Mutations in a Minibinder Against a META Domain-Containing Protein

The target is a META domain-containing protein from Flavobacterium, shown here as what may be one domain of it.

Target sequence: MKKGIFSIFAAALALTSCSDDDNGNNANITVQALTNTITNQTWRVTSFTEDGIDHTSDFTGYNFTFDDNNTVSATNGTNTYSGIWTITEDDDDSDDSVDSSNPDFYIMFAEPETFTELTEDWDPIERTGNKVRLRHVSGGDGGTDYLTFERNAN

Starting binder, 80 residues, the first incumbent: MLSSEELYEIVLEKLEEEGLEPPDGDYEEAPSQDDSKVLIFFDKDKKGMALAVQKDDKIRIIYKDKNGNVYKFTIDLKEL

Predicted structure:
């Protein structure tokens, strides 16, 4: 109750709330955790596959910045392209799949052609402090797309 | 190259002509190539959004409504 008790109570309560330490796999991914992660520094595409076909090289040399004003920009030092990103709560009324506690991560680019392929309502399936893995399942035989961002070490 | 305000007004007019509800938030300028201009604007609740890119005489618009429906338009300034 006095000044010294804050540390004691905080330590005890911290032990009961360790569920937020996230091992970086498909555990609980929240809007706040994903937003805090992706808006921290710059990111590169380390994997982009469309129905098992690898398109990662289309993004070689591009560094992505996700700004708080919902602008995403990508630059390789010569070219710069911008788009929109949002991370929002999944609406359980609109999804034909199993209701998910994972958020919707929307990305939109209008140029160039290769970047328009990133335009999608992505399902986050993995988050760590330096990695975000996204999946999109197309209806029918459109296949499954995967997109991975990894945070640049600098 | 249009000014950002001119581009914004053209995009709003196009969306209204198509019977769509334009996002009600202000636009933001976004980083772009030297020869292009990019505007981004959202509903105040961030559900509806639009991305507009002008390059040369063409304006590309992607609009996503609050229900998640996506619409794409191209305006050719030579035809205005």
């Amino acid at each position: 109750m006095k000044k010294g008790i804050f540390s004691i109570f905080a330590a005890a309560l911290a032990l009961t709330s360790c569920s937020d330490d996230d091992n970086g796999n498909n555990a609980n991914i929240t809007v706040q955790a994903l937003t805090n992660t992706i808006t921290n520094q710059t990111w590169r595409v380390t994997s982009f596959t469309e129905d098992g076909i690898d398109h990662t090289s289309d993004f070689t040399g591009y560094n992505f910045t996700f700004d708080d004003n919902n602008t995403v920009s990508a630059t390789n030092g010569t070219n710069t392209y911008s788009g929109i990103w949002t991370i929002t709560e999944d609406d359980d009324d609109s999804d034909d799949s199993v209701d998910s506690s994972n958020p919707d991560f929307y990305i939109m680019f209008a140029e160039p052609e290769t970047f328009t392929e990133l335009t999608e309502d992505w399902d986050p399936i993995e988050r760590t402090g330096n990695k975000v893995r996204l999946r999109h399942v197309s209806g029918g035989d459109g296949g499954t797309d995967y997109l991975t961002f990894e945070r640049n070490a600098n | 190259m249009l000014s950002s305000e001119e581009l914004y007004e053209i995009v709003l007019e196009k969306l209204e002509e198509e019977g769509l509800e334009p996002p009600d938030g202000d636009y933001e300028e976004a980083p772009s190539q030297d020869d292009s201009k990019v505007l981004i604007f959202f509903d105040k609740d961030k559900k509806g959004m639009a991305l507009a890119v002008q390059k040369d005489d063409k304006i590309r618009i992607i609009y996503k409504d609050k229900n998640g429906n996506v619409y794409k338009f191209t305006i050719d300034l030579k035809e205005l």

Every structure and every binding effect discussed here is computed from models; none has been measured.

Q: Take two positions in the binder's sheet, Val38 on strand 2 and Leu51 on strand 3. Does the V38N/L51Y mutant gain or lose affinity for the target, compared with the incumbent?

A: It is predicted to lose affinity, and by a wide margin, so the incumbent stays. In the incumbent, Leu51 lies against the target's Gly83, Met108, Phe109 and Ala110, while Val38 has only marginal contact with Ser82 and Glu111. With both mutations in place, the model no longer settles on a trustworthy arrangement, so there are no new contacts to read. Perhaps a polar amide and a larger, hydroxyl-bearing ring suit these places poorly, but the pair cannot be separated.

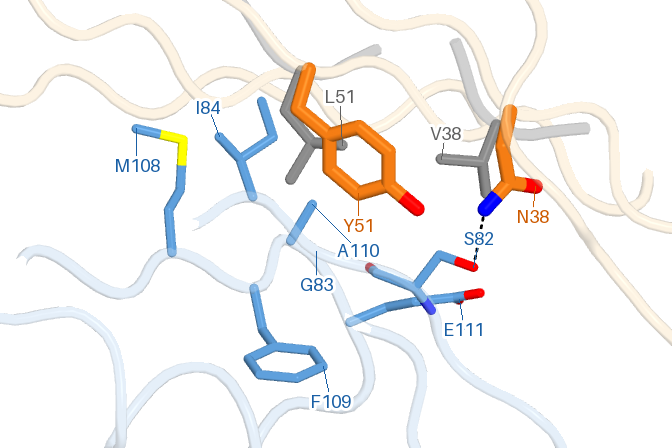
Close-up of V38N and L51Y, with the old side chains gray, the new ones orange, and the target's Ser82, Gly83, Ile84, Met108, Phe109, Ala110 and Glu111 blue. Throughout, dashed lines are the polar contacts of just the one model drawn; only those that persist from model to model count as bonds in the text.

Q: Now the loop residue Gln33 and Val70 on strand 5. Pick the right word for the binding of the Q33S/V70T mutant: stronger or weaker?

A: Stronger, by prediction, and this mutant becomes the incumbent. Gln33 hydrogen-bonds to the target's Asn79, touches Asn79 and Tyr81, and has two hydrogen bonds with Thr80, one between backbones and one from its side chain to Thr80's backbone. Ser33 keeps both Thr80 bonds and gives up the rest. Residue 70 stays at the fringe of Tyr106 either way. Elsewhere, the binder's Glu28 gains a hydrogen bond to Asn69. The contact list does not really explain the gain, since more is lost at position 33 than is added.

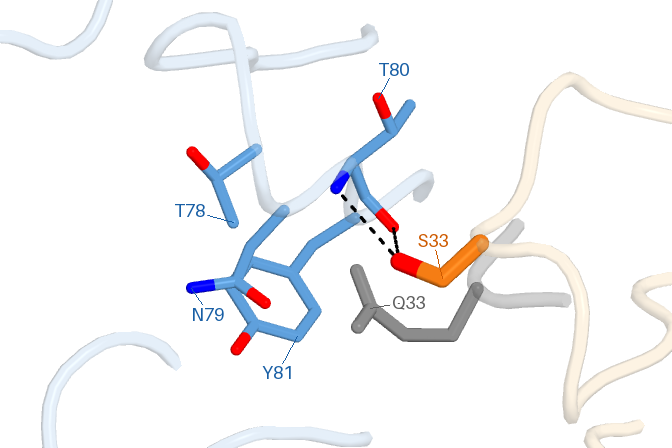
Close-up of Q33S, with the target's Thr78, Asn79, Thr80 and Tyr81.

Q: Next, Met49 on strand 3 and Lys64 on strand 4. How would you describe, the binding consequence of M49L/K64R?

A: Decline, according to the prediction, and the incumbent holds. Met49 rests against the target's Ile84, Tyr106 and Met108; Leu49 keeps only a faint touch on Ile84. Arg64 holds on to Tyr106 and adds Met108, and the binder's Arg60 gains a hydrogen bond to Ala110's backbone. But the whole binder moves, and Pro31, Ser33 and Phe42 lose contacts with Ser73, Thr80 and Ile84 respectively. Leucine is shorter than methionine, which may explain the lost reach at 49, though two mutations share the result.

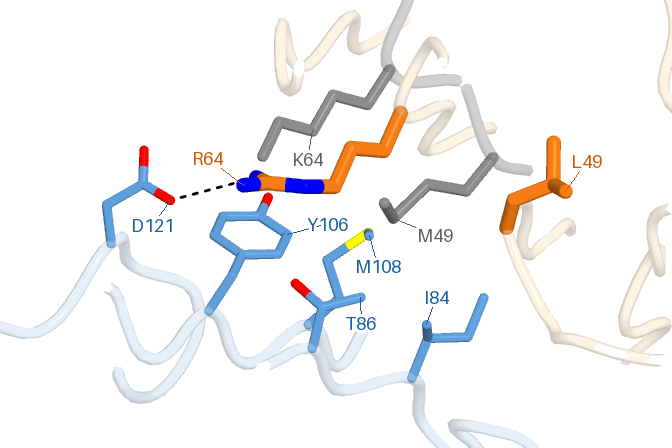
Close-up of M49L and K64R, with the target's Ile84, Thr86, Tyr106, Met108 and Asp121.

Q: Keep M49L, but pair it with a change at Ile40 on strand 2. Does I40V/M49L impair binding to the target?

A: Yes, binding is predicted to be badly impaired, and the incumbent stays. Ile40 touches the target's Thr71 and Ile84; Val40 keeps Ile84 alone. Leu49 again falls short, with just a slight contact to Met108. The backbone bond between Ser33 and Thr80 and the hydrogen bond from Lys46 to Asn70 also disappear. Both new side chains are shorter than the old, so a thinner greasy contact is a fair inference, with the blame undivided.

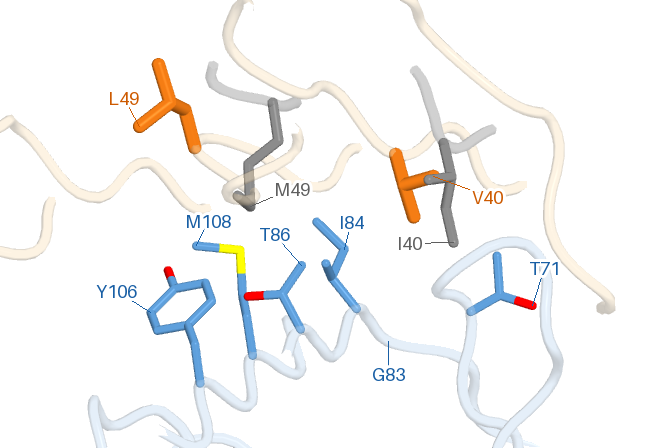
Close-up of I40V and M49L, with the target's Thr71, Gly83, Ile84, Thr86, Tyr106 and Met108.

Q: Phe42 is on strand 2 and Lys55 on strand 3. What does F42Y/K55R do to how well the binder recognises the target?

A: Recognition is predicted to suffer severely, and the incumbent is kept. Arg55 does form a salt bridge with the target's Glu111, where Lys55 had only a glancing contact, and Val53 gains Ala110. Yet Tyr42 trades Asn70 and Ile84 for Thr71, and contacts from Glu28, Pro31 and Lys46 to the target's Asn69, Ser73 and Asn70 are lost. Tyrosine's hydroxyl may sit badly beside the nonpolar Ile84; in any case, the new salt bridge does not make up for the losses.

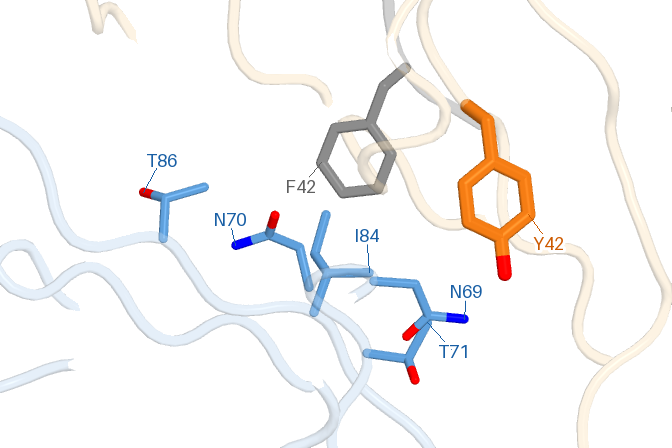
Close-up of F42Y, with the target's Asn69, Asn70, Thr71, Ile84 and Thr86.

Q: Consider Val53 on strand 3 along with Lys64 on strand 4. Would you rate V53Y/K64T positive, negative or null for affinity?

A: Negative, most likely, and strongly so in the prediction; the incumbent remains. Tyr53 touches the target's Glu111, just as Val53 does, so the larger ring adds no new partner. Thr64 exchanges Lys64's contact with Tyr106 for a hydrogen bond to the same residue. Met49 picks up Thr86, but Pro31 loses Ser73, and Leu51 loses Phe109 and Ala110. The bulk of Tyr53 may disturb its neighbours, though the contacts cannot say which mutation does the harm.

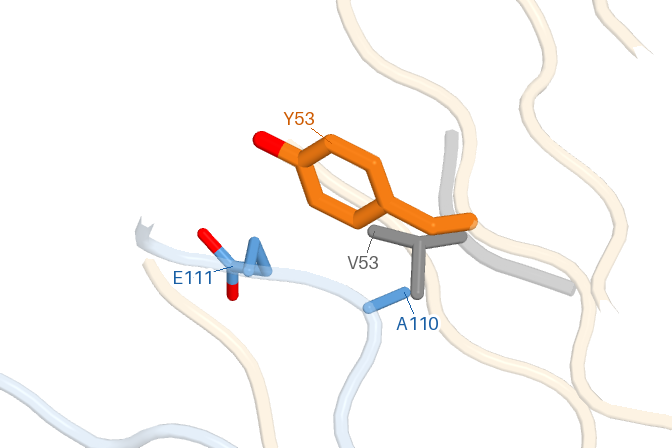
Close-up of V53Y, with the target's Ala110 and Glu111.

Q: Pro31 is in a loop, and Leu51 we have met on strand 3. Does the P31E/L51N mutant gain or lose affinity?

A: It loses affinity, the prediction says, and the incumbent stays. Glu31 preserves the backbone hydrogen bond to the target's Ser82 but drops Pro31's contact with Ser73. Leu51 covers Gly83, Ile84, Met108, Phe109 and Ala110; Asn51 covers only Met108 and Ala110, while its side chain hydrogen-bonds to Ser82's backbone. Val53 gains Ala110. A likely reading is that one polar bond is poor payment for so much lost nonpolar contact, but Glu31 may share the blame.

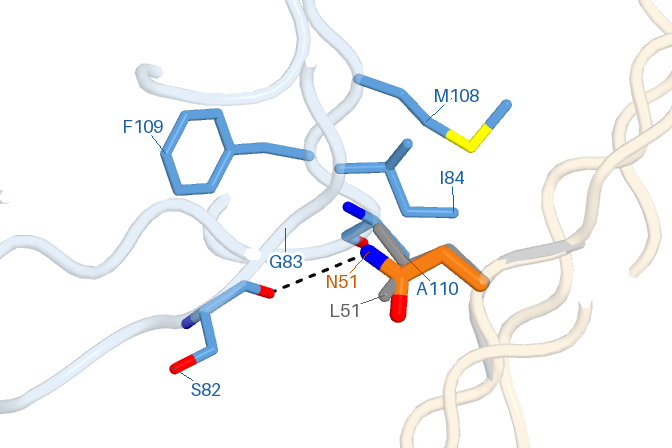
Close-up of L51N, the old binder laid onto the new pose, with the target's Ser82, Gly83, Ile84, Met108, Phe109 and Ala110.

Q: Four mutations at once: Phe42 on strand 2, Lys55 on strand 3, Lys64 on strand 4 and Lys72 on strand 5. For F42M/K55R/K64R/K72F, is binding stronger or weaker?

A: Stronger, as modelled, and this mutant takes over as the incumbent. Met42 retains Phe42's contacts with the target's Asn70 and Ile84. Arg55 forms a salt bridge with Glu111, and Arg64 keeps Tyr106 while adding a salt bridge with Asp121. Phe72, like Lys72 before it, has no steady partner on the target, and Lys46 now rests against Asn70. Pairing positive arginines with acidic residues plausibly helps, but nothing here isolates any one of the four.

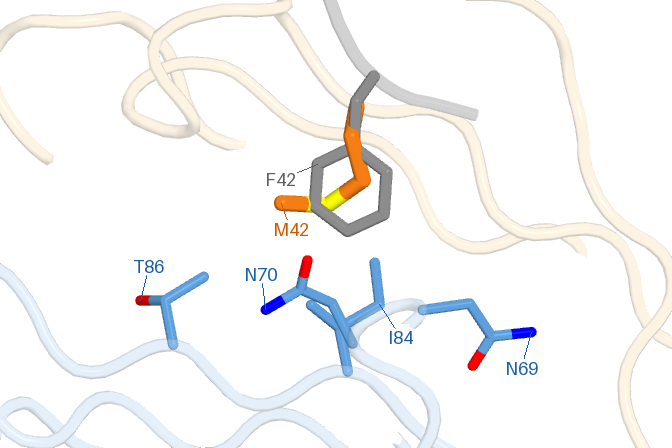
Close-up of F42M, with the target's Asn69, Asn70, Ile84 and Thr86.

Q: Another set of four, all nonpolar: Ala30 on strand 1, Ile40 on strand 2, Val53 on strand 3 and Ile62 on strand 4. What verdict describes the consequence of A30L/I40A/V53I/I62L?

A: Decline, in the prediction, so the incumbent is unchanged. Leu30 turns a slight touch into fuller contact with the target's Thr71, Ser82 and Gly83, and Ile53 adds Ala110 to Glu111. Leu62 keeps Ile62's partners, Met108 and Ala110. On the other side of the ledger, Ala40 loses Thr71, and Ser33 loses its side-chain bond to Thr80's backbone. More contact overall does not bring better predicted binding; the added bulk may fit poorly, but the list does not prove it.

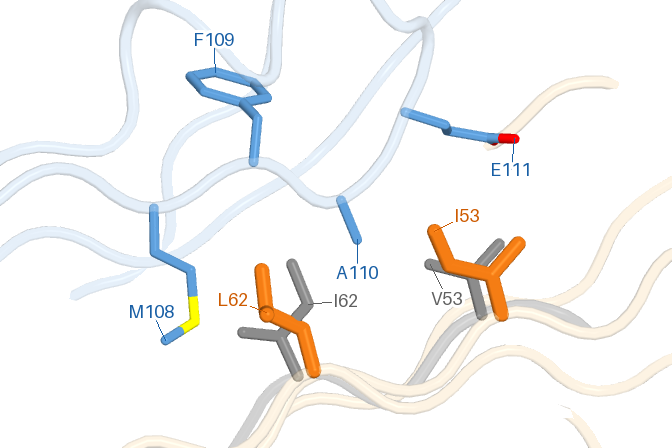
Close-up of V53I and I62L, with the target's Met108, Phe109, Ala110 and Glu111.

Q: Here are Pro31 in its loop, Ala50 and Arg55 on strand 3, and Thr70 on strand 5. Does P31K/A50W/R55Y/T70M impair binding?

A: Yes, and the predicted damage is large; the incumbent stands. Lys31 keeps the backbone bond to the target's Ser82 but loses Ser73. Trp50, for all its size, makes no more of Ile84 than Ala50 does. Tyr55 has no steady contact, so the salt bridge with Glu111 is gone, and Arg64's bridge to Asp121 goes too. Met70 does gain Tyr106. Tyrosine carries no positive charge to offer Glu111, which may be part of the trouble.

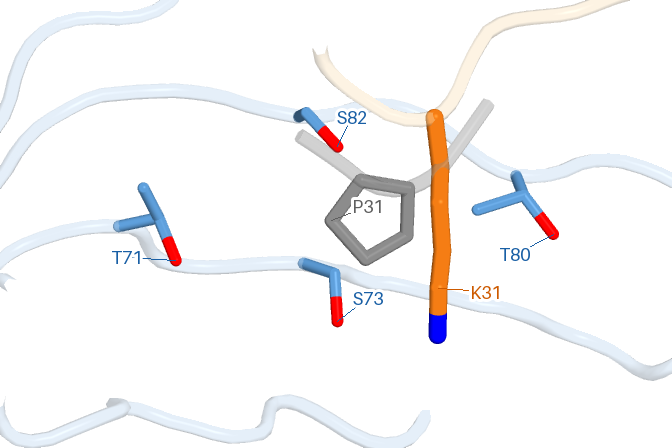
Close-up of P31K, with the target's Thr71, Ser73, Thr80 and Ser82.

Q: Ala50 again, now with Arg64 on strand 4. How does A50Y/R64H affect recognition of the target?

A: Recognition suffers heavily in the prediction, and the incumbent is retained. Tyr50 stays at the edge of the target's Ile84, as Ala50 does. His64 gives up both Tyr106 and the salt bridge with Asp121, touching Met108 instead. The binder also changes its seating, and Met42 and Lys46 lose Ile84 and Asn70. Histidine is usually only partly charged near neutral pH, so it may be a weaker match for Asp121, although Tyr50 arrives at the same time.

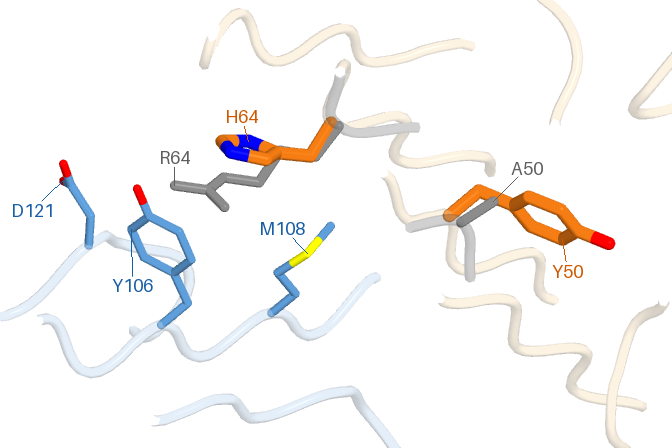
Close-up of A50Y and R64H, with the target's Tyr106, Met108 and Asp121.

Q: Two strand 2 positions, Val38 and Met42. Rate V38S/M42R: positive, negative or null for affinity?

A: Null, most likely; predicted binding is about the same, and the incumbent keeps its place. Ser38 has the same light touch on the target's Ser82 as Val38. Arg42 exchanges Met42's contact with Ile84 for Asn69, while keeping Asn70 and adding hydrogen bonds to Asn70 and to Asp68's backbone. Lys46 loses its contacts with Asn70, and Ile40 loses Thr71, while Met49 and Leu51 gain some. Arginine is long and polar, so it may replace nonpolar contact with hydrogen bonds at roughly even cost.

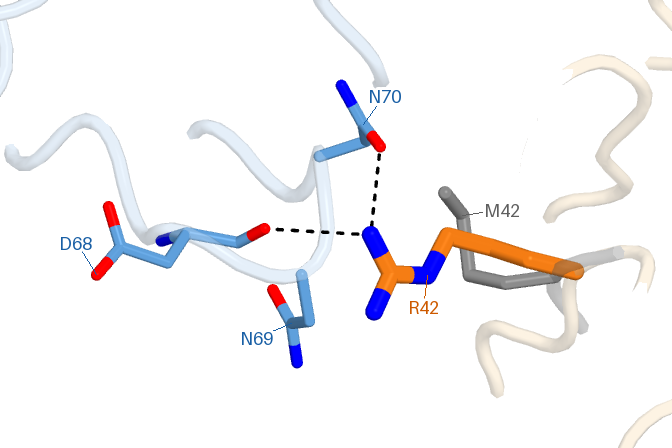
Close-up of M42R, the old binder laid onto the new pose, with the target's Asp68, Asn69 and Asn70.

Q: Ile40 on strand 2 and Ile62 on strand 4 are both trimmed. Does the I40V/I62A mutant gain or lose affinity?

A: It gains affinity, by prediction, and becomes the incumbent. Val40 keeps the target's Ile84 but lets go of Thr71. Ala62, though much smaller than isoleucine, still meets Met108 and Ala110. Nearby on strand 5, Thr70 gains a hydrogen bond to Tyr106, and Phe72 now rests against Thr119. It may be that less bulk suits these places, but the two mutations come together and neither can claim the gain.

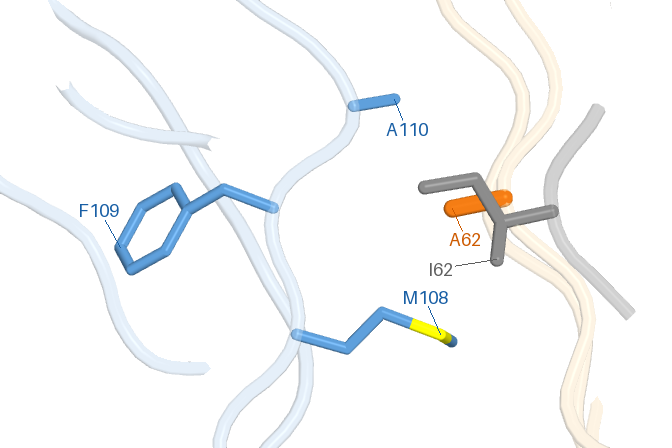
Close-up of I62A, with the target's Met108, Phe109 and Ala110.

Q: Val38 once more, with Phe72 on strand 5. For V38A/F72Q, is binding stronger or weaker?

A: Neither; it is predicted to be about equal, and the incumbent stays. Ala38 loses Val38's slight touch on the target's Ser82. Gln72 gives up Phe72's contacts with Thr116 and Thr119 and gains a side-chain hydrogen bond to Phe109's backbone. Leu51 and Arg60 add contacts with Ser82 and Ala110. A polar amide trading ring contact for a hydrogen bond could well come out even.

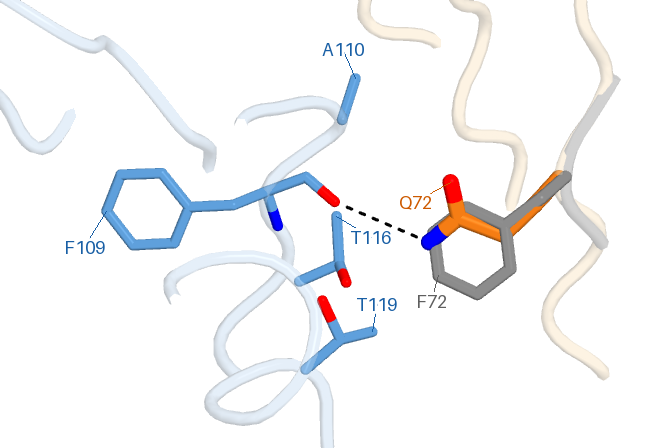
Close-up of F72Q, with the target's Phe109, Ala110, Thr116 and Thr119.

Q: Return to Pro31 in the loop and Val53 on strand 3. What verdict describes the consequence of P31L/V53Q?

A: Decline, and a steep one in the prediction; the incumbent remains. Leu31 loses both Ser73 and the backbone bond to Ser82 on the target, grazing Asn70 and Thr86 instead. Gln53 leaves Glu111 for Ile84, with hydrogen bonds to Thr71 and to the backbones of Asn69 and Asn70. These are new places because the binder docks differently altogether. With the whole arrangement changed, the contacts cannot say which mutation is responsible.

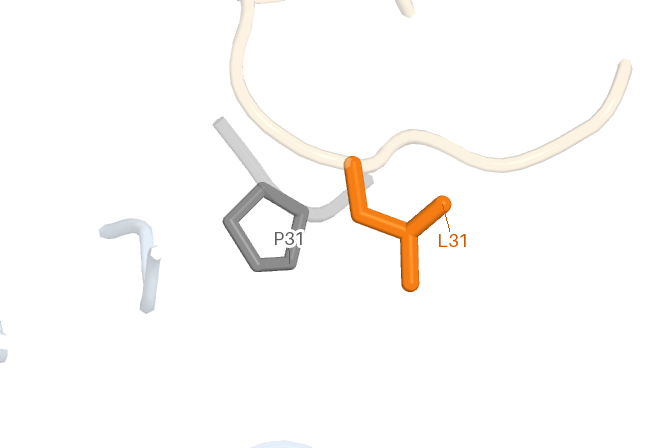
Close-up of P31L, the old binder laid onto the new pose, with no target residue near enough to be drawn.

Q: Ala30 on strand 1 and Ala62 on strand 4 both grow larger. Does A30V/A62M impair binding?

A: Yes, binding is predicted to be far weaker, and the incumbent holds. Val30 makes firmer contact with the target's Thr71 and Ser82, and Met62 adds Thr119 to Met108 and Ala110. Yet Pro31 loses Ser73, Leu51 loses Ile84, and Phe72 loses Thr119. The extra bulk may push neighbours out of place, though which of the two does so remains open.

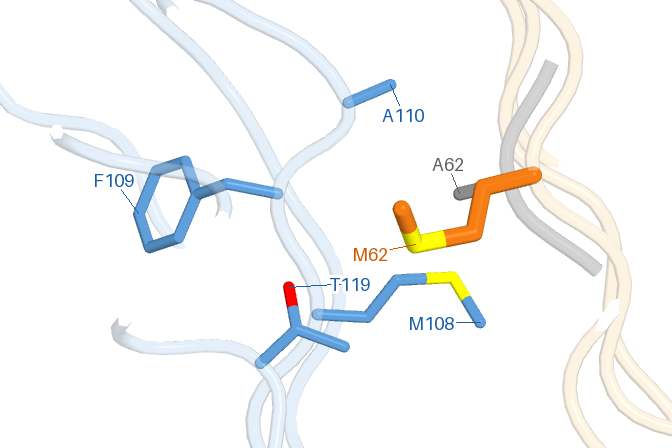
Close-up of A62M, with the target's Met108, Phe109, Ala110 and Thr119.

Q: Met42 on strand 2 and Arg64 on strand 4 change together. What does M42V/R64Y do to recognition?

A: Recognition suffers badly, as modelled, and the incumbent is kept. Val42 keeps the target's Ile84 but not Asn70, and Lys46 loses its hydrogen bond to Asn70. Tyr64 still touches Tyr106, but the salt bridge with Asp121 is gone. Met49's new contact with Thr86 does not compensate. Tyrosine has no positive charge to set against Asp121, a likely part of the loss, with Val42 possibly contributing.

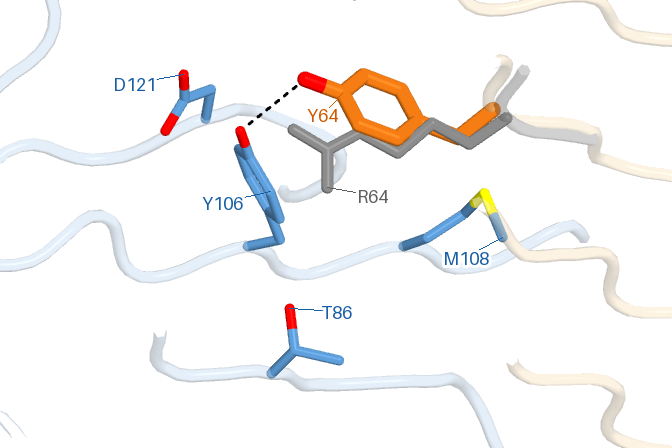
Close-up of R64Y, with the target's Thr86, Tyr106, Met108 and Asp121.

Q: Leu51 on strand 3 and Tyr63 on strand 4. Is L51F/Y63E positive, negative or null for affinity?

A: Negative, most likely, with a large predicted loss; the incumbent stays. Phe51 gains the target's Ser82 but loses Met108 and Phe109. Glu63 stays at the margin of Met108, as Tyr63 does. Pro31, Ser33 and Lys46 lose contacts with Ser73, Thr80 and Asn70, while Phe72 gains Ala110. The larger ring may not fit where leucine does, but a new negative charge at 63 clouds the verdict.

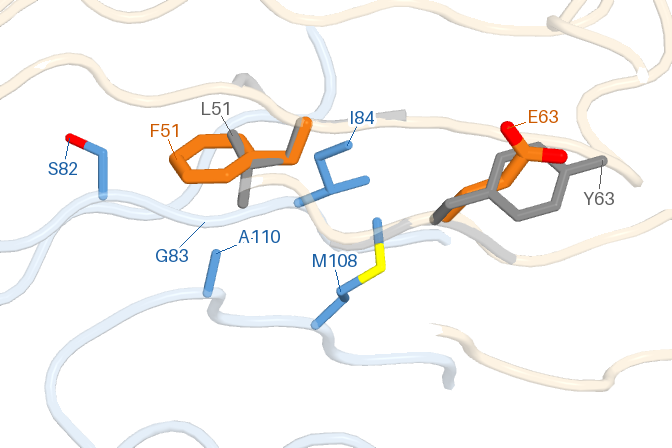
Close-up of L51F and Y63E, the old binder laid onto the new pose, with the target's Ser82, Gly83, Ile84, Met108 and Ala110.

The best design overall is therefore the I40V/I62A mutant, predicted to bind far more strongly than the start. It carries Q33S, I40V, F42M, K55R, I62A, K64R, V70T and K72F.

Final binder sequence: MLSSEELYEIVLEKLEEEGLEPPDGDYEEAPSSDDSKVLVFMDKDKKGMALAVQRDDKIRIAYRDKNGNTYFFTIDLKEL

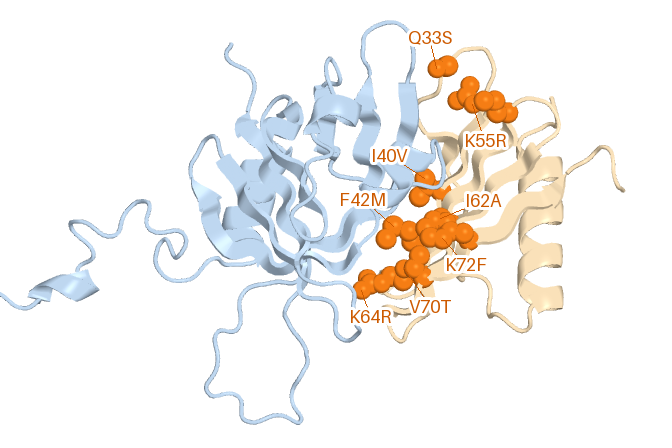
The whole final complex, target pale blue and binder pale orange, with the side chains that differ from the start as orange spheres.

So what does this target want from a binder? The predictions favor a nonpolar centre with charged residues toward its edge. Leu51 is the core contact, and tyrosine, asparagine and phenylalanine all appear there in losing mutants. Met49 reaches Ile84, Tyr106 and Met108; leucine loses twice there, each time in company. At 42, methionine serves well and arginine looks tolerable, while tyrosine and valine come with losses.

Size matters too. Ala62 appears in the best design, whereas leucine and methionine there belong to losing mutants. Larger residues at 30 and 50 also do poorly in the company they keep, so filling space for its own sake is best avoided. Val53 is better left alone, judging by its tyrosine, isoleucine and glutamine versions.

For charge, the predictions favor arginine at 55 facing Glu111 and arginine at 64 facing Asp121, though a salt bridge alone does not rescue a poor partner mutation. In the loops, keep Pro31 against Ser73, Ser33 bonded to Thr80, and Lys46 near Asn70. Positions 38 and 72 look more forgiving: serine or alanine at 38, and glutamine at 72, leave predicted binding about level. Most of these mutations were tried in groups, so each lesson is a lead to test singly.